# Side-chain swaps in a nanobody against diphthine methyl ester synthase

## The sequences and the site

The target, a eukaryotic diphthine methyl ester synthase: MLFLIGLGLGNADDITVKGLKLLQQSSKIYLENYTSILSIGKNELEKVYGRELILADREMVEQNADVILDEAEREDVSFLVVGDPFGATTHSDLLLRAKERNIKTQIVHNASICNAVGCCGLQLYKFGETVSIVFWEIDWQPESFYDKILANKERGLHTLCLLDIKIKEKSVENIIKNRNIYEPERFMTVNVAIEQILEISKRRNCQVITPQTKGVGLARIGADNQLIKYGSLEELKIFNFGPKLHSLVIIGDLHPLEHDLLCNFSS

The starting nanobody: QVQLQESGGGLVQAGGSLRLSCAASGNPIRLLHMGWYRQAPGKEREFVAAILINGDTDYADSVKGRFTISRDNAKNTVYLQMNSLKPEDTAVYYCASKDRGYWGQGTQVTVSS

All structures and binding changes described here were computed, with none determined at the bench. Numbering runs sequentially along each chain and follows no antibody scheme.

The site combined helices, carrying target Arg58, Glu62, Gln63 and Asp93, with a loop carrying target Asp139 and Trp140. The binder's CDR1 faced the helices, CDR2 lay beside Trp140, and CDR3 reached both regions. Each design altered the binder and was compared with the best so far, called the parent.

## The three CDRs

Design 1 combined p.Gly26Leu and p.Leu32Phe in CDR1 and was a much poorer predicted binder. The original residues had only grazed target Glu62 and, for Gly26, Gln63. The variant could not be placed reliably, and such faint contacts did not explain why.

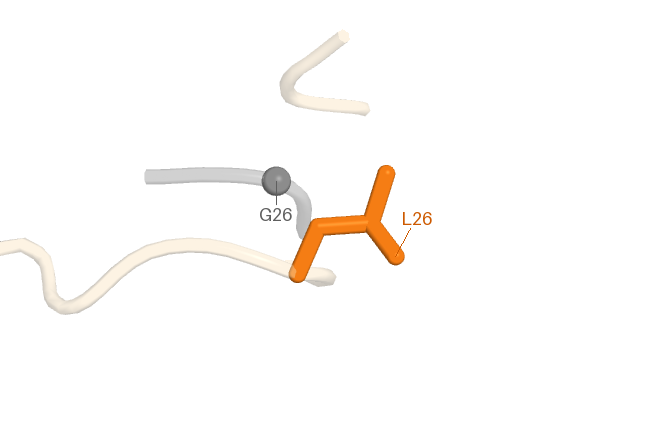
The p.Gly26Leu swap, with no target residue near enough to draw; close-ups show old side chains in gray, new ones in orange and target residues in blue. Dashes in these pictures mark polar contacts in a single prediction; some don't hold up in repeat predictions, and the text doesn't count them.

Design 2, with p.Lys98Arg and p.Arg100Glu in CDR3, ranked far lower. Lys98 had formed a salt bridge with target Asp139, and Arg100 with target Glu62, despite the like-charged target Arg58 nearby. The first swap preserved charge and the second reversed it, but no dependable complex emerged to distinguish their effects.

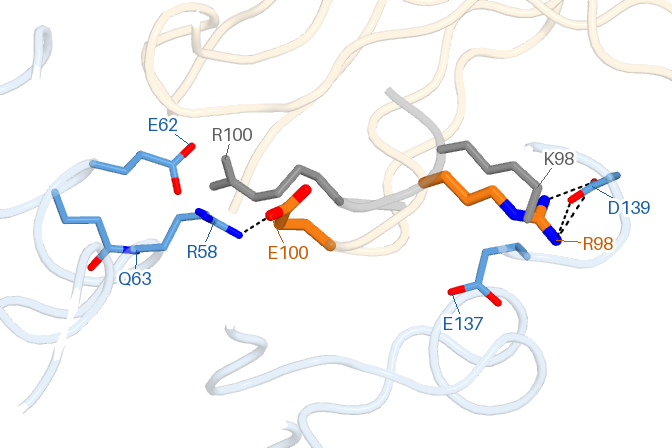
The p.Lys98Arg and p.Arg100Glu swaps near target Arg58, Glu62, Glu137 and Asp139.

Design 3 paired p.Leu52Trp in CDR2 with p.Lys98Arg, and the modelled interaction became stronger. Leu52 had rested against target Trp140, whereas the broader tryptophan also covered target Val134 and Pro142. Arg98, whose guanidinium group can engage several partners, bridged target Glu137 and Asp139 and lay against Trp140. Nearby, binder Asp58 gained a hydrogen bond to the backbone of target Glu143, while binder Asp56 lost one to target Ser144. Either swap could have supplied the benefit, and both passed into the new parent.

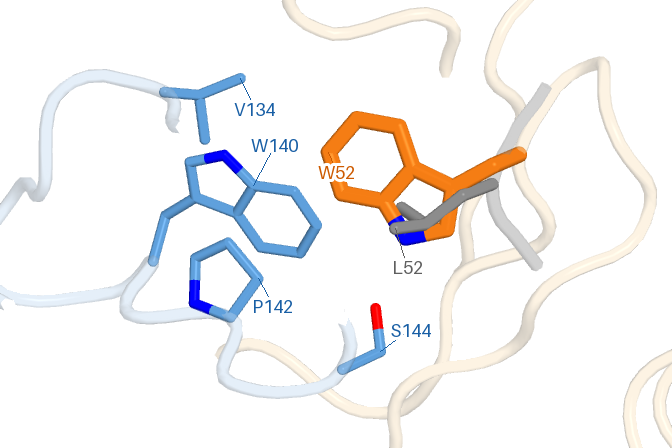
The p.Leu52Trp swap beside target Val134, Trp140, Pro142 and Ser144.

## The charged surface around target Arg58 and Glu62

Design 4 carried p.Asn54Glu in CDR2 with p.Asp99Glu and p.Arg100Glu in CDR3, and ranked lower. Position 54, previously without a steady partner, just reached target Lys148, and position 99 shifted from the edge of target Lys166 to target Arg58. Glu100 touched Arg58 too, but formed no salt bridge to replace the one with target Glu62. New framework contacts with target Asp139 and Trp140 evidently did not compensate.

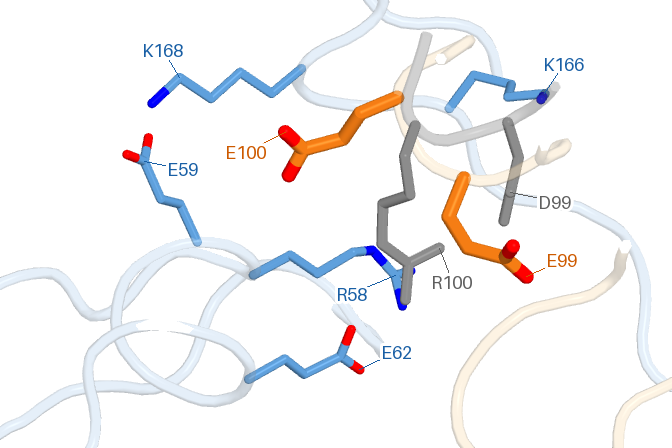
The p.Asp99Glu and p.Arg100Glu swaps near target Arg58, Glu62 and Lys166.

In design 5, p.Pro28Thr and p.Leu31Phe in CDR1, together with p.Arg98Leu, were predicted to be strongly deleterious. Pro28 had been marginal, but Leu31 had nestled against target Glu62, Thr90 and Asp93. No trustworthy arrangement was found, possibly because leucine at 98 could not pair with target Glu137 and Asp139.

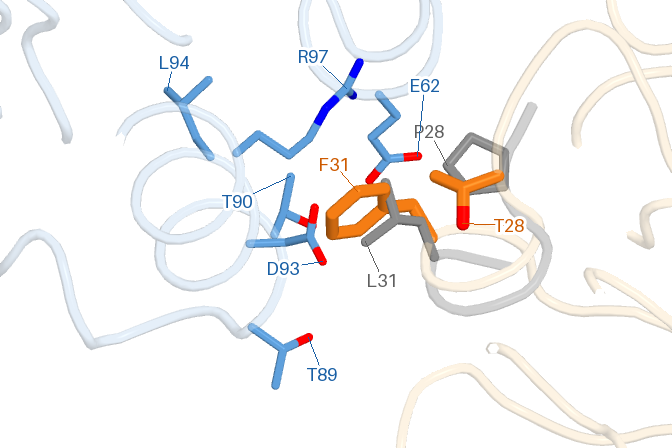
The p.Pro28Thr and p.Leu31Phe swaps near target Glu62, Thr90 and Asp93.

Design 6 joined p.Gly26Ile to p.Asp99Glu and p.Arg100Glu, and the modelled interaction grew much weaker. Ile26 only brushed target Gln63, as glycine had, and Glu99 made glancing contacts. Glu100 gained a salt bridge with target Arg58 but now faced the like charge of target Glu62. Binder Asn27 and Leu31 also lost their hold on Glu62, although these changes did not clearly account for so large a fall.

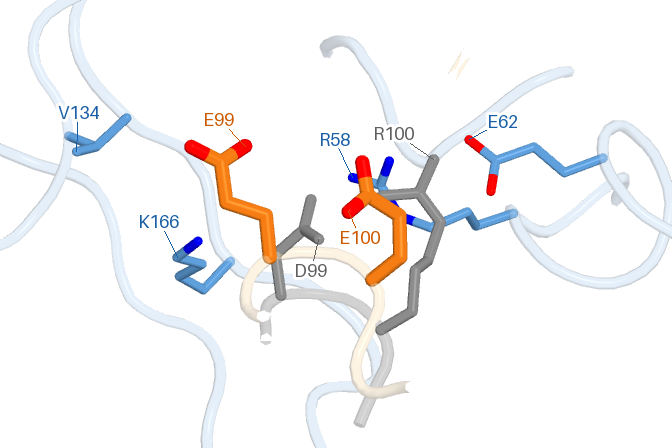
The p.Asp99Glu and p.Arg100Glu swaps among target Arg58, Glu62, Val134 and Lys166.

## CDR2 and CDR3 along the target's loops

Design 7, comprising p.Arg30Thr in CDR1 and p.Ala50Leu and p.Asp58Asn in CDR2, ranked far below the parent. Arg30 had paired with target Asp93, Ala50 had sat against target Trp140, and Asp58 had accepted hydrogen bonds from target Glu143 and Ser144. The complex became uncertain, perhaps through the loss of these charges or through crowding at Trp140.

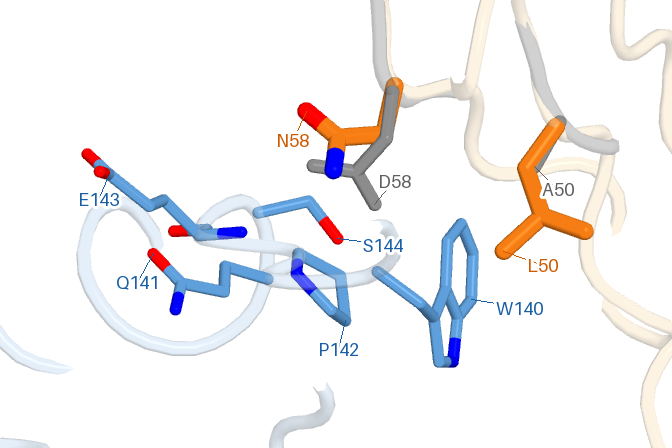
The p.Ala50Leu and p.Asp58Asn swaps, laid onto the parent's pose, near target Trp140, Glu143 and Ser144.

Design 8 made p.Asn54Glu and p.Asp99Glu, which together were predicted to be neutral, so the parent was kept. Glu54 skimmed target Lys148, and Glu99 remained as loosely associated with target Lys166 as aspartate had been. Design 4 differed only by p.Arg100Glu, which implicated that swap in the decline on that background.

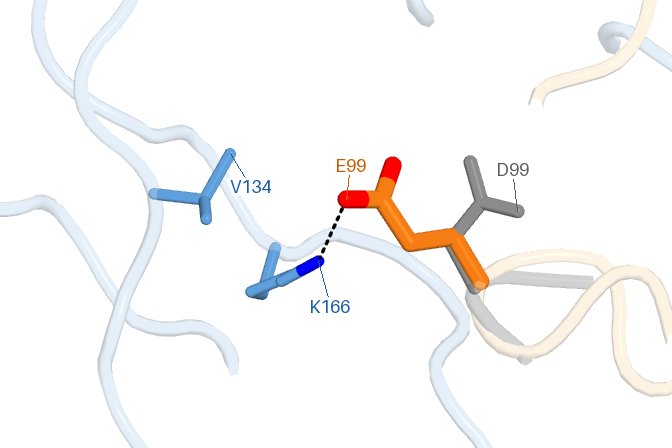
The p.Asp99Glu swap near target Val134 and Lys166.

Design 9 introduced p.Arg98Phe, p.Arg100Leu and p.Tyr102Ala into CDR3 and was a far poorer predicted binder. These nonpolar replacements could supply neither the arginines' salt bridges nor the hydrogen bond from Tyr102 to target Gln63. No credible binding mode remained, suggesting that this charged surface needed polar partners.

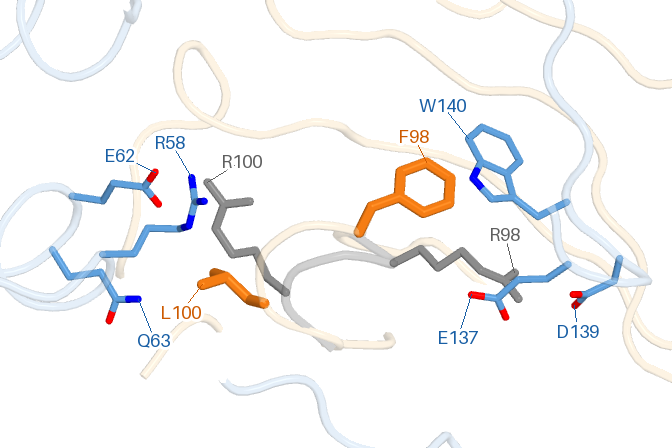
The p.Arg98Phe and p.Arg100Leu swaps, laid onto the parent's pose, near target Arg58, Glu62, Asp139 and Trp140.

## CDR1 and CDR3 against the helices

Design 10 brought together p.Gly26Ile, p.Pro28Ile and p.Arg100Glu, and was a better predicted binder. Ile26 now lay against target Glu62, while Ile28 gave up proline's slight contact there. Glu100 exchanged the salt bridge with Glu62 for one with target Arg58. Elsewhere, binder Arg30 settled against target Asp93, His33 against target Trp140, and Asn54 hydrogen-bonded to target Glu129, although Asn27 and Leu31 lost contacts.

Design 6 had shared Ile26 and Glu100, differing only in having Pro28 and Glu99. Removing the rigid proline may have let CDR1 reseat, but no swap was tested alone. All three entered the new parent.

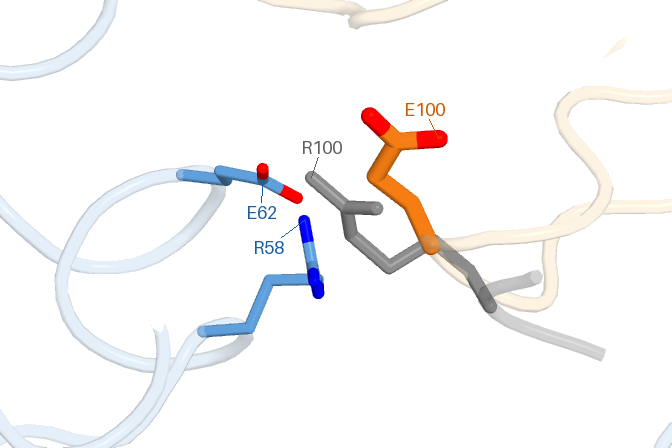
The p.Arg100Glu swap beside target Arg58 and Glu62.

With p.Arg30Ser, p.Arg98Leu and the CDR3 swap p.Gly101Ala, design 11 ranked much lower. Gly101 had scarcely reached target Ile175, but Arg30 had bound target Asp93 and the backbone of target Glu62, and Arg98 had paired with target Asp139. Removing positive charge from both regions plausibly explained why no convincing complex formed.

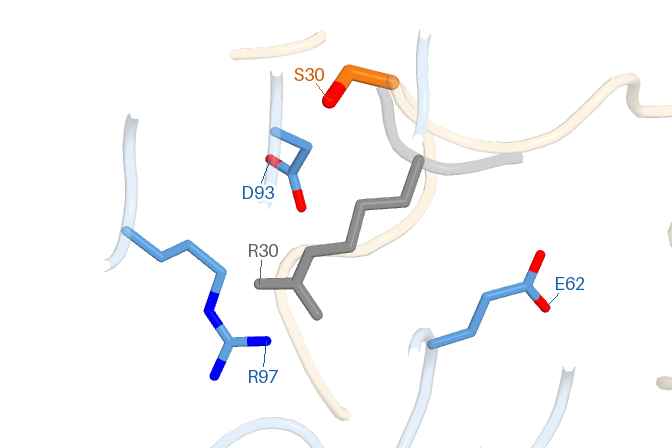
The p.Arg30Ser swap, laid onto the parent's pose, near target Glu62, Asp93 and Arg97.

For design 12, bearing p.Ile26Gly, p.Arg98Leu and p.Asp99Ser, the modelled interaction became far weaker. Glycine removed the side chain resting on target Glu62, and the CDR3 swaps removed the charges paired with target Asp139 and Lys166. The binder's position was unresolved, and any of these losses could have contributed.

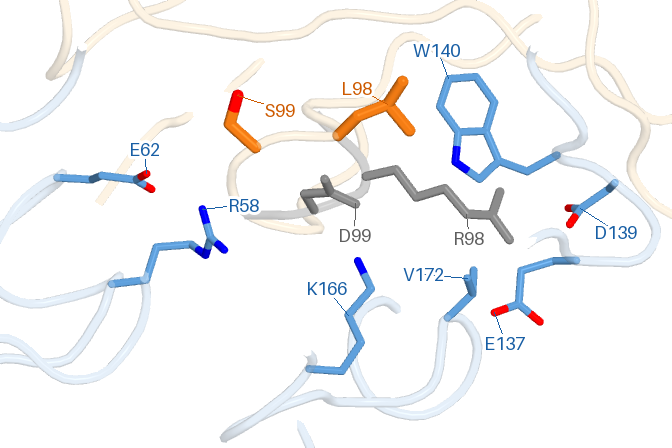
The p.Arg98Leu and p.Asp99Ser swaps, laid onto the parent's pose, near target Asp139, Trp140 and Lys166.

Design 13 combined p.Leu31Tyr with the reversion p.Glu100Arg and was predicted to be deleterious. Leu31 had no steady partner in this parent, whereas tyrosine hydrogen-bonded to target Asp93. Arg100 regained target Glu62 but again faced the positive target Arg58. Binder Arg30 no longer lay against Asp93, and His33 left target Trp140, so the tyrosine may have gained its contact at a neighbour's expense.

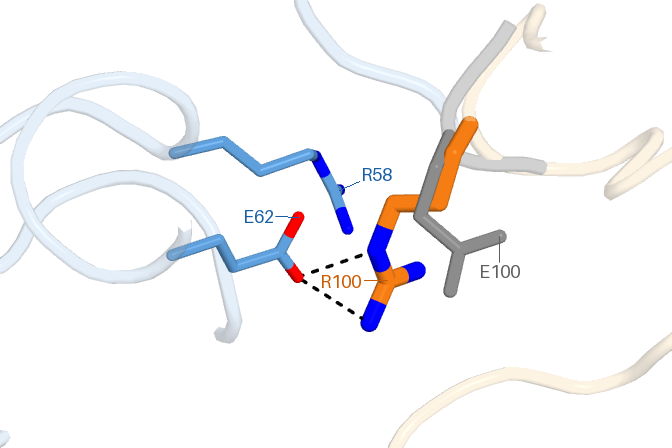
The p.Glu100Arg swap beside target Arg58 and Glu62.

## Target Asp93 and the Trp140 loop

Design 14, with p.Ile26His, p.Ile29His and p.Arg98Ala, was a much poorer predicted binder and could not be positioned with confidence. Ile26 had contacted target Glu62, while Ile29 had only approached target Asp93. Alanine at 98 could neither pair with target Asp139 nor match arginine's reach to Trp140, a plausible cause alongside the more polar CDR1.

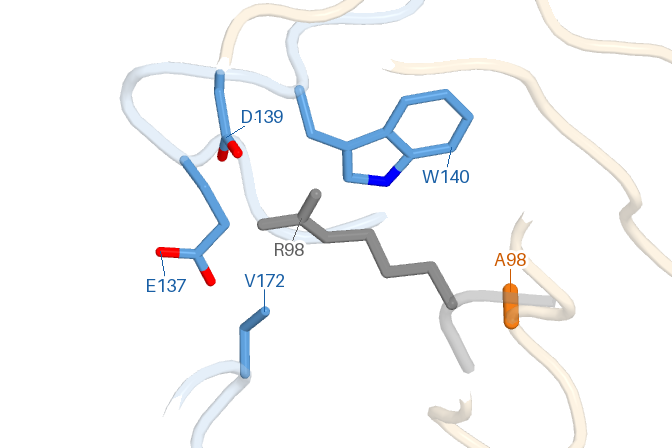
The p.Arg98Ala swap, laid onto the parent's pose, near target Glu137, Asp139 and Trp140.

Design 15 carried p.Arg30His, p.Asp58Tyr and p.Glu100Tyr, and ranked far lower. Rings replaced the charged side chains that had engaged target Asp93, Ser144 and Arg58, respectively. No reliable structure resulted, and tyrosine in particular seemed an unlikely substitute for a compact carboxylate accepting backbone hydrogen bonds.

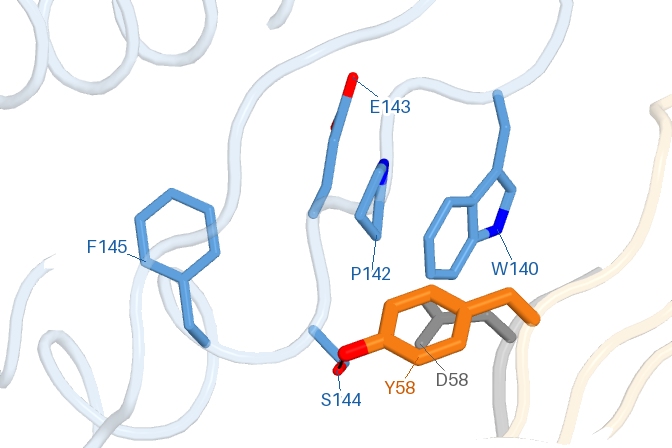
The p.Asp58Tyr swap near target Pro142, Glu143 and Ser144.

In design 16, p.Arg30Tyr with the CDR2 swaps p.Ala50Met and p.Asp56Asn was predicted to be severely deleterious. Tyrosine and asparagine could not maintain the salt bridges to target Asp93 and Lys148, and methionine added bulk beside target Trp140. The pose was again doubtful, and any relief of repulsion between binder Asp56 and target Glu129 was apparently insufficient.

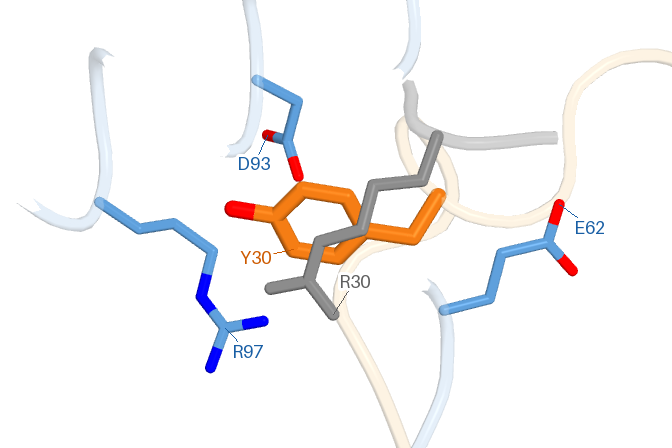
The p.Arg30Tyr swap, laid onto the parent's pose, near target Glu62, Asp93 and Arg97.

## What the target favors in a binder

Design 10 was the best overall, carrying Ile26, Ile28, Trp52, Arg98 and Glu100. It was a far better predicted binder than the starting nanobody, with a moderately confident interface.

Its sequence: QVQLQESGGGLVQAGGSLRLSCAASINIIRLLHMGWYRQAPGKEREFVAAIWINGDTDYADSVKGRFTISRDNAKNTVYLQMNSLKPEDTAVYYCASRDEGYWGQGTQVTVSS

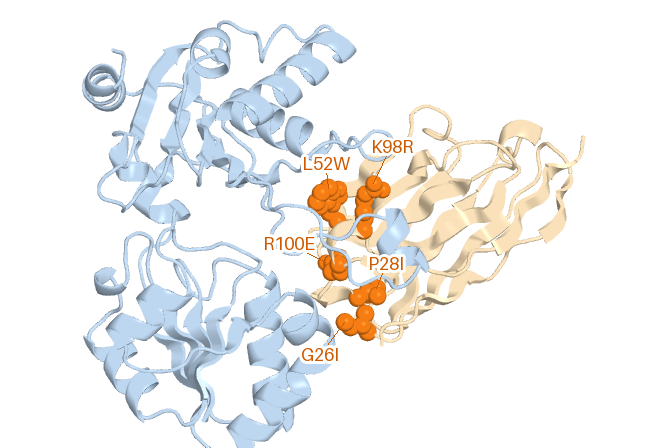
The final complex, with the target pale blue, the binder pale orange and side chains differing from the start as orange spheres.

The predictions favored a nonpolar patch around target Val134, Trp140 and Pro142, formed by a broad aromatic at binder position 52, a small residue at 50, His33 and framework Phe47. They also favored positive side chains at binder positions 30 and 98, facing target Asp93 and Asp139, and carboxylates at 56, 58 and 99, facing target Lys148, Ser144 and Lys166.

Binder position 100 lay between opposite charges, and its preference depended on context. Glutamate was favored only in the design that also had Ile26, Ile28 and Asp99.

The predictions argued against removing the charge at binder position 30 or 98, enlarging Ala50 or replacing Asp58. Every design that did so ranked far lower, although each carried other swaps, so these cautions remain inferences from combinations.